# Antibody Fv variants against a SirA family protein

The target is a SirA family protein from Sulfolobaceae.

Target sequence: MSEEVDLTKQSGGCGANSPAVTLMKTWLEKGGNRNIKVVATPGVQVDQVEMWVAAMSEQGVKLIEKKIEDGKVVFTISLP

Starting Fv, with the heavy and light chains each numbered sequentially: VH: EVTLKESGPALVKPTQTLTLTCTFSGFSLSTTPVAIGWIRQPPGKALEWLANILWSGYKYYNPSLKNRLTISKDTSKNQVVLTMTNMDPVDTATYYCARSKFLGFEVWGQGTMVTVSS VL: DIQMTQSPSSLSASVGDRVTITCLASEDIVLMLAWYQQKPGKAPKLLIYAASLLKSGVPSRFSGSGSGTDYTLTISSLQPEDFATYYCQQVLDYPYTFGGGTKVEIK

All structures and outcomes described here are computed predictions, not laboratory measurements.

## Round 1: heavy K101R

Heavy K101R, in CDR-H3, comes out about level with the starting design. The lysine lies against target A54 and A55; arginine keeps both contacts and hydrogen-bonds to the backbone of A54. Gains and losses elsewhere may cancel, the losses including the salt bridge between light K55 and target E58. The starting sequence remains the working design.

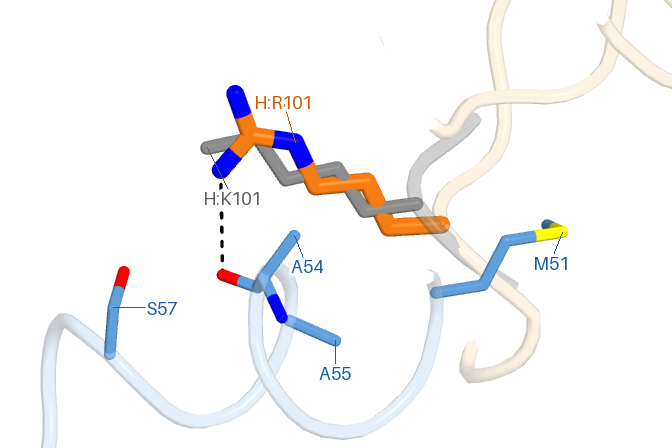
Heavy K101R beside target M51, A54, A55 and S57, with the old side chain in gray, the new one in orange and target residues in blue. In every panel, a dashed line is a polar contact in that particular model; the discussion ignores those that don't recur across predictions.

## Round 2: light L92K

The predicted effect of light L92K, in CDR-L3, is neutral. Leucine rests on the target loop at G15, whereas lysine only grazes target V21. Neighboring light D93 picks up the G15 contact, which may compensate. The mutation is not kept.

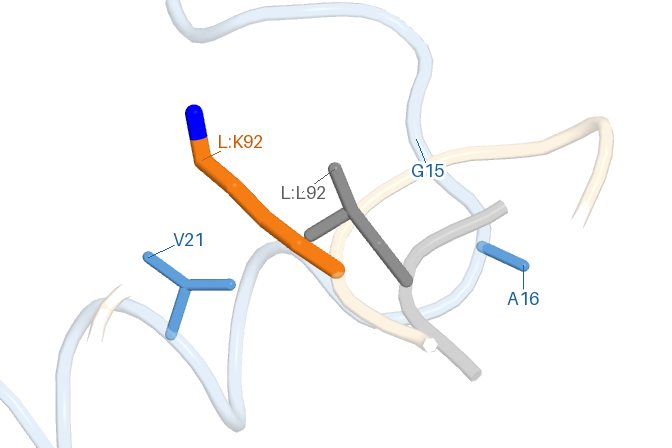
Light L92K with target G15, A16 and V21.

## Round 3: light L92N

Light L92N is strongly disfavored by the calculation. No reliable model of the complex emerges, so there are no new contacts to compare with leucine's hold on target G15. Since lysine is tolerated, the position may need the aliphatic length that leucine and lysine share and asparagine lacks. Leucine stays.

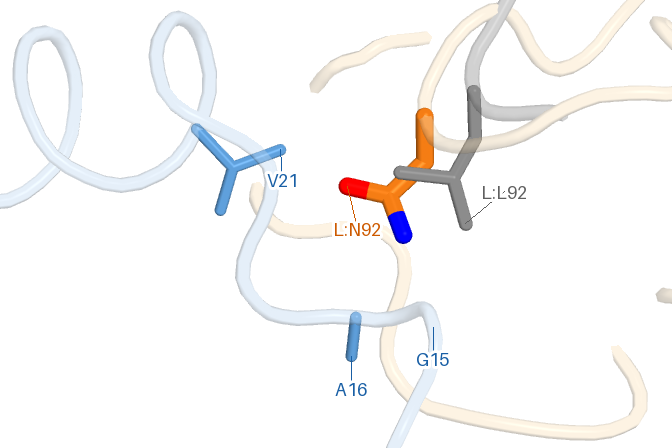
Light L92N near target G15, A16 and V21.

## Round 4: heavy W55Y

Heavy W55Y, in CDR-H2, comes out ahead in the prediction. Tryptophan lies across D47, E50 and M51 on a target helix. Tyrosine still rests against D47 and M51, and now hydrogen-bonds to D47 and E50. A ring tipped with a hydroxyl plausibly suits a surface where two carboxylates adjoin a methionine. This variant becomes the working design.

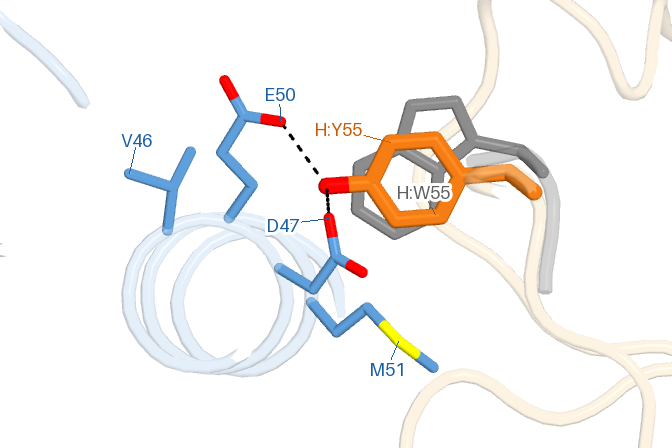
Heavy W55Y with target V46, D47, E50 and M51.

## Round 5: heavy Y55S

For heavy Y55S, the predicted effect is large and negative, and tyrosine is retained. The serine variant cannot be placed on the target with confidence. Serine has a hydroxyl too, but is probably too short to bridge target D47 and E50 or to cover M51 as both aromatic residues do.

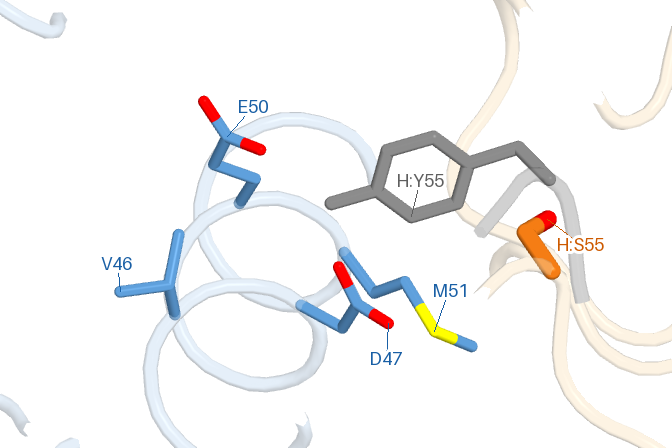
Heavy Y55S beside target V46, D47, E50 and M51.

## Round 6: light Y49F

Light Y49F, a framework mutation, leaves the prediction essentially unchanged. In the working design, tyrosine hydrogen-bonds to target E58 and Q59. Phenylalanine lacks the hydroxyl and only brushes target A55, M56 and Q59, and the light K55 salt bridge also disappears. These polar contacts seem dispensable here, but the mutation offers no advantage and is not adopted.

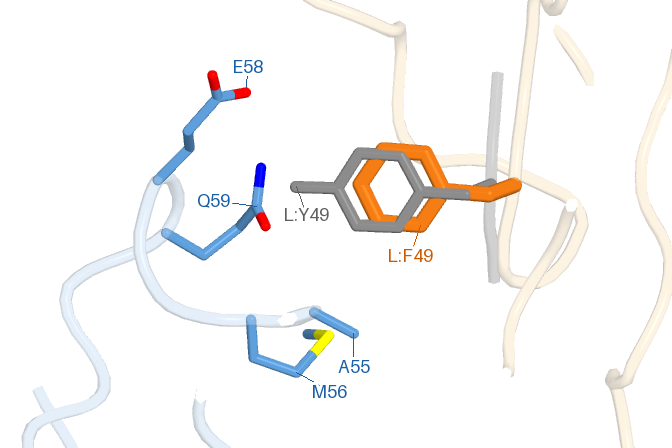
Light Y49F with target A55, M56, E58 and Q59.

## Round 7: heavy Y58H

The calculation neither favors nor disfavors heavy Y58H, in CDR-H2. Tyrosine covers target G43, V44 and D47; histidine still covers the first two and hydrogen-bonds to D47. Meanwhile heavy Y55 loses its own bond to D47, suggesting an exchange of partners with little net gain. The working design is unchanged.

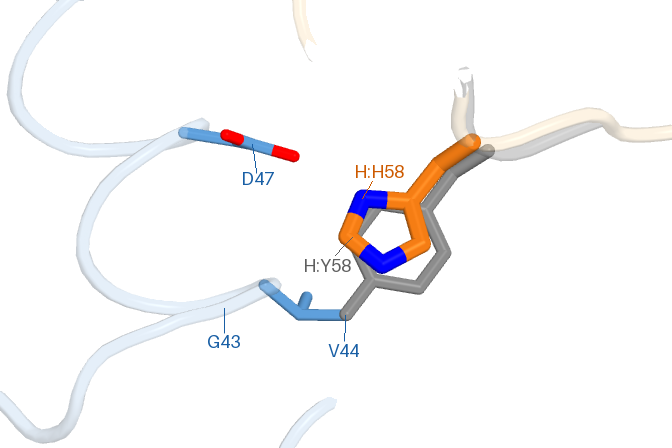
Heavy Y58H near target G43, V44 and D47.

## Round 8: heavy K59I + light V30H

Heavy K59I + light V30H is favored by the calculation. At heavy 59, in CDR-H2, neither side chain makes lasting contact with the target. In light CDR-L1, valine touches target V21 and K25, while histidine touches V21 and the loop residue A16. The ring may fit better between the target's loop and helix, but an indirect effect of heavy K59I cannot be excluded, as neither mutation is tested alone. Both enter the working design.

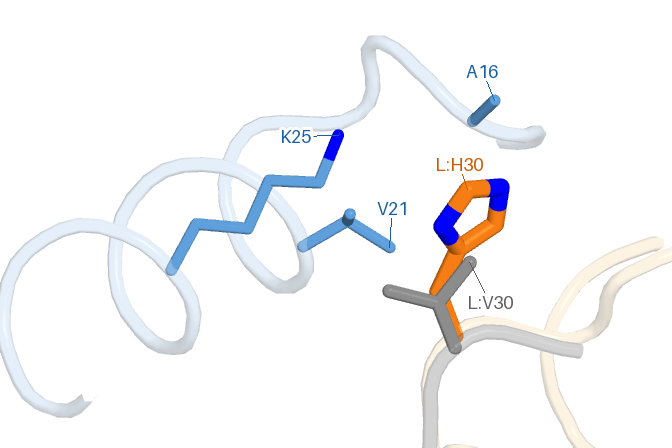
Light V30H with target A16, V21 and K25.

## Round 9: heavy Y55W

Heavy Y55W comes out behind the working design and is dropped. Tryptophan covers target D47, E50 and M51 as tyrosine does, but the hydrogen bonds to the two acids are gone. This mirrors round 4 and supports the inference that tyrosine's advantage lies in its hydroxyl.

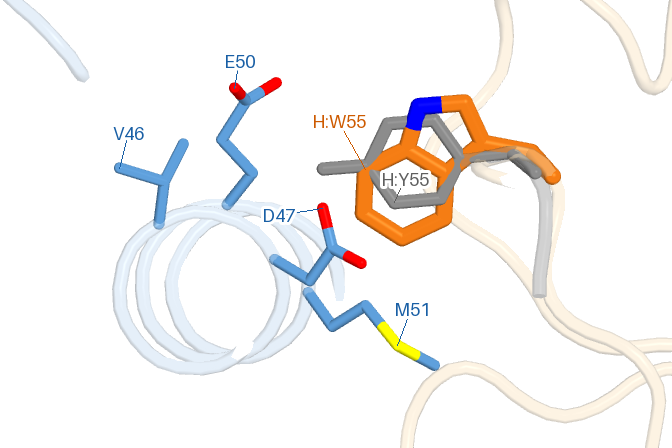
Heavy Y55W beside target V46, D47, E50 and M51.

## Round 10: heavy Y55W + light D93I

Heavy Y55W + light D93I falls far behind in the prediction. Tryptophan again forfeits the hydrogen bonds to target D47 and E50. At light 93, in CDR-L3, aspartate and isoleucine both lie against target G15. The setback exceeds that of heavy Y55W alone, which points to an added cost from light D93I, although the contacts do not explain it. Neither mutation is kept.

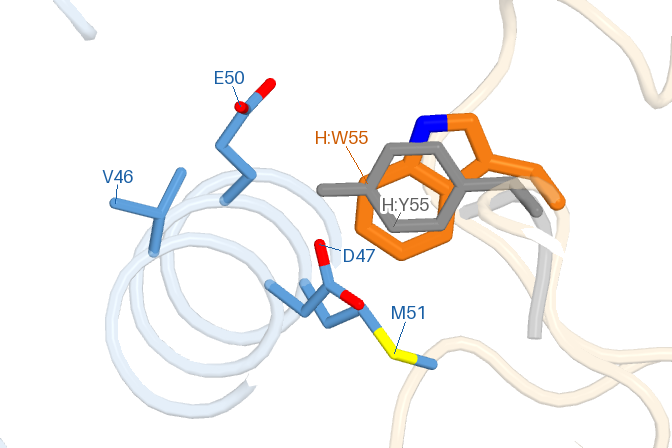
Heavy Y55W, one mutation of the pair, with target V46, D47, E50 and M51.

## Round 11: heavy Y55W + light L53F

Heavy Y55W + light L53F comes out roughly even with the working design. The heavy 55 hydrogen bonds are lost as before. In light CDR-L2, phenylalanine keeps leucine's contacts with target M56 and Q59 and also reaches W27, while light Y49 settles against M56. Comparison with round 9 suggests that this added nonpolar packing offsets the cost of tryptophan. Light L53F is not tested alone, and the pair is not carried forward.

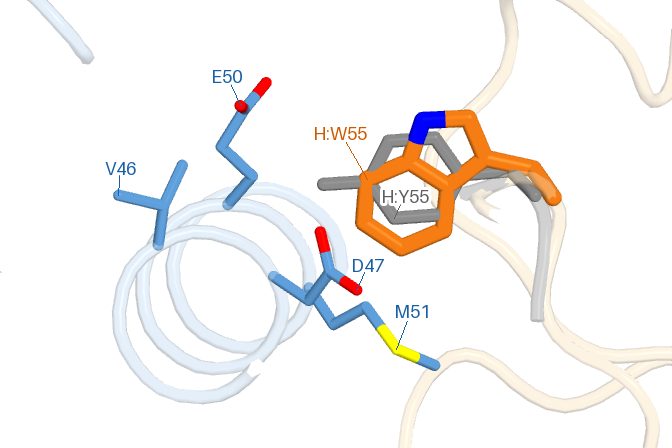
The heavy Y55W mutation of this pair, near target V46, D47, E50 and M51.

## Round 12: heavy S56N + heavy Y58V

The calculation strongly disfavors heavy S56N + heavy Y58V, both in CDR-H2. Asparagine preserves serine's hydrogen bond to target D47, but valine loses the tyrosine's contacts with target G43, V44 and D47. Heavy L54 and K101 also shed contacts, and gains on the light chain evidently do not compensate. The missing ring is a plausible cause, though the two mutations cannot be separated. Both are discarded.

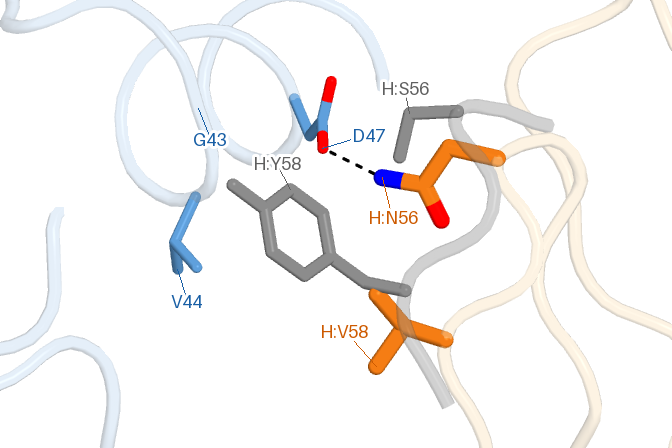
Heavy S56N + heavy Y58V with target G43, V44 and D47.

## Round 13: light K55E

Light K55E, in CDR-L2, has a negative predicted effect. Lysine forms a salt bridge with target E58, whereas glutamate sets a like charge beside it. Hydrogen bonds to E58 from light Y49 and the light S56 backbone vanish too. Because the bridge is lost without a net penalty in rounds 1, 2 and 6, repulsion and this wider disruption are the likelier explanation. Lysine is retained.

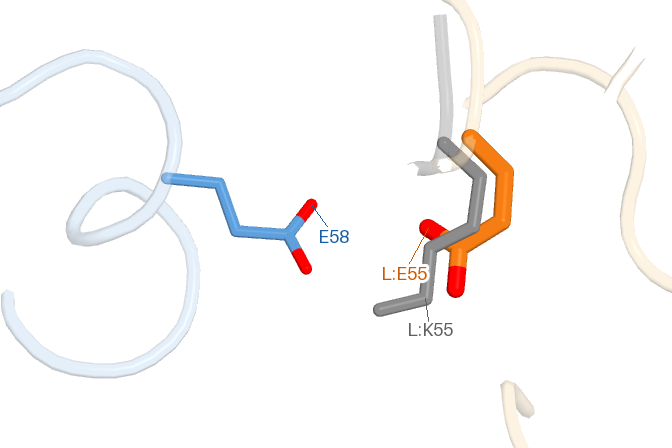
Light K55E beside target E58.

## Round 14: heavy L103E

With heavy L103E, in CDR-H3, the prediction hardly moves. Leucine contacts target A55 and M56, and glutamate keeps only A55. Light Y49 takes up contact with M56, which may help explain why a charge is tolerated beside this nonpolar patch. The working design keeps leucine.

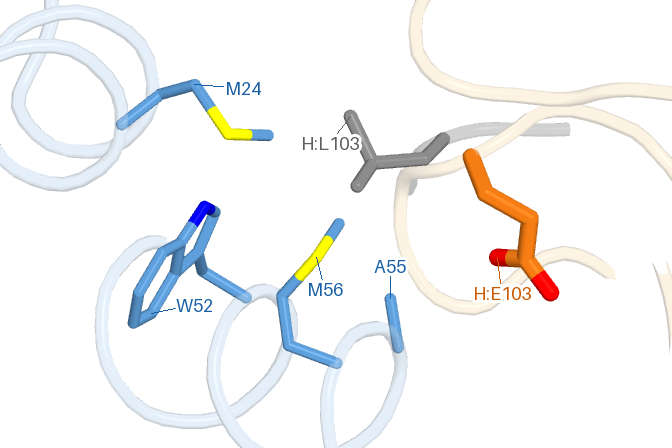
Heavy L103E with target M24, W52, A55 and M56.

## Round 15: heavy L54Y

Heavy L54Y, in CDR-H2, is disfavored by the calculation. Leucine fits against both target D47 and M51, while tyrosine touches only M51. The larger, flat side chain may match this part of the helix less well than a compact, branched one. The mutation is set aside.

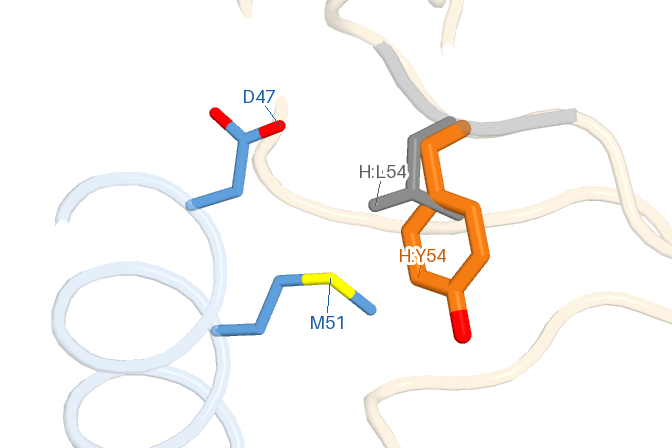
Heavy L54Y near target D47 and M51.

## Round 16: heavy V34W + heavy Y60V

The predicted effect of heavy V34W + heavy Y60V is strongly negative. In CDR-H1, a valine that skims target M51 gives way to a tryptophan against target A54. In CDR-H2, heavy 60 loses its faint contact with target V44. Heavy L54 also parts from target D47, and heavy Y58 from target G43 and D47. Either mutation, or both, may disturb how CDR-H2 sits on the target, and neither is adopted.

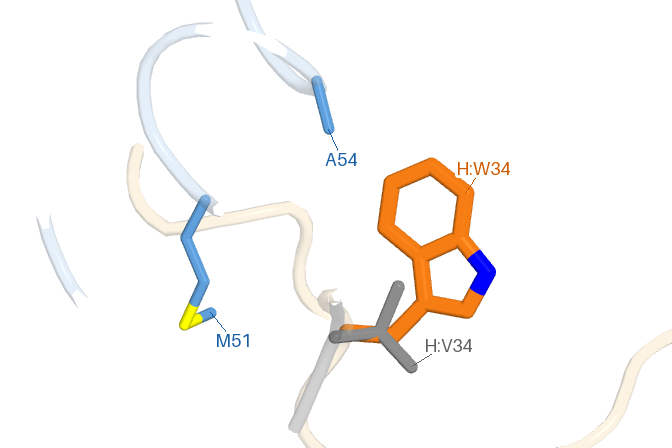
Heavy V34W with target M51 and A54.

## Round 17: heavy F102L

Heavy F102L, in CDR-H3, has a positive predicted effect. Phenylalanine contacts target A20, Q48 and M51; leucine keeps A20 and M51 but trades polar Q48 for W52. The smaller, branched side chain probably nestles better among these nonpolar residues. The mutation joins the working design.

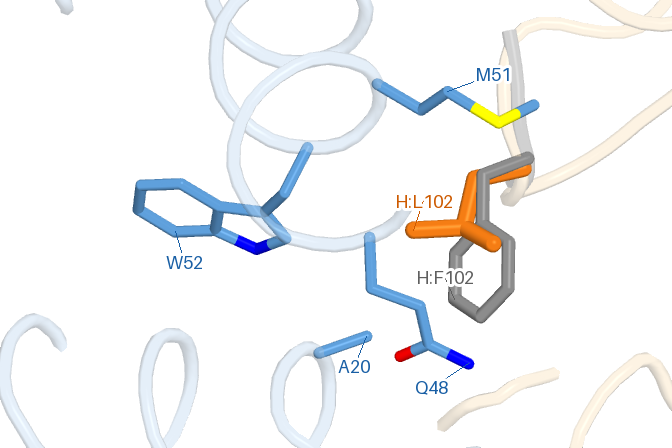
Heavy F102L beside target A20, Q48, M51 and W52.

## The final design and what the predictions favor

The best design of the series carries heavy W55Y + heavy K59I + heavy F102L + light V30H. It comes out far ahead of the start, and its interface is modelled with confidence.

Final sequence: VH: EVTLKESGPALVKPTQTLTLTCTFSGFSLSTTPVAIGWIRQPPGKALEWLANILYSGYIYYNPSLKNRLTISKDTSKNQVVLTMTNMDPVDTATYYCARSKLLGFEVWGQGTMVTVSS VL: DIQMTQSPSSLSASVGDRVTITCLASEDIHLMLAWYQQKPGKAPKLLIYAASLLKSGVPSRFSGSGSGTDYTLTISSLQPEDFATYYCQQVLDYPYTFGGGTKVEIK

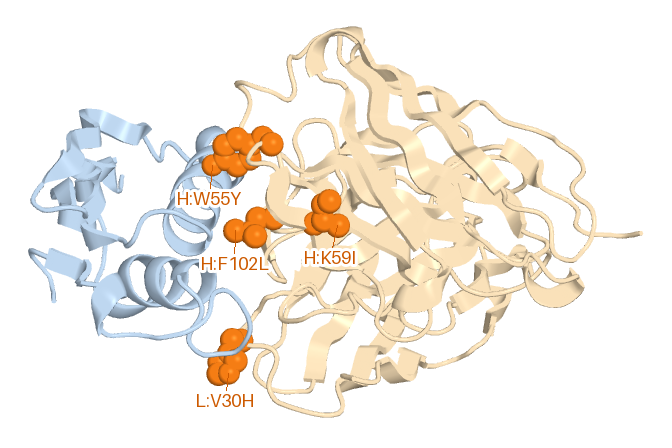
The final complex, with the target in pale blue, the binder in pale orange and side chains that differ from the start as orange spheres.

The predictions favor a close fit between the heavy chain and the target helix bearing D47, E50 and M51. Heavy 55 does best as tyrosine, which combines aromatic packing with hydrogen bonds to both acids. Around it, the favored arrangement has leucine at heavy 54, a hydrogen-bonding partner for target D47 at heavy 56, and a ring, tyrosine or histidine, at heavy 58. At heavy 102, leucine is preferred to phenylalanine against target A20, M51 and W52. Its neighbors are more permissive, accepting arginine at heavy 101 and glutamate at heavy 103.

On the light chain, the predictions favor leucine or lysine at 92 and, apparently, aspartate over isoleucine at 93, near the target loop around G15. Histidine at light 30 is supported only together with heavy K59I. Lysine suits light 55, opposite target E58, and phenylalanine at light 53 may add useful packing against target W27.

The calculations argue against serine or tryptophan at heavy 55, tyrosine at heavy 54, asparagine at light 92 and an acid facing target E58. They also strongly disfavor the paired mutations that strip CDR-H2 of its packing against target G43 and D47.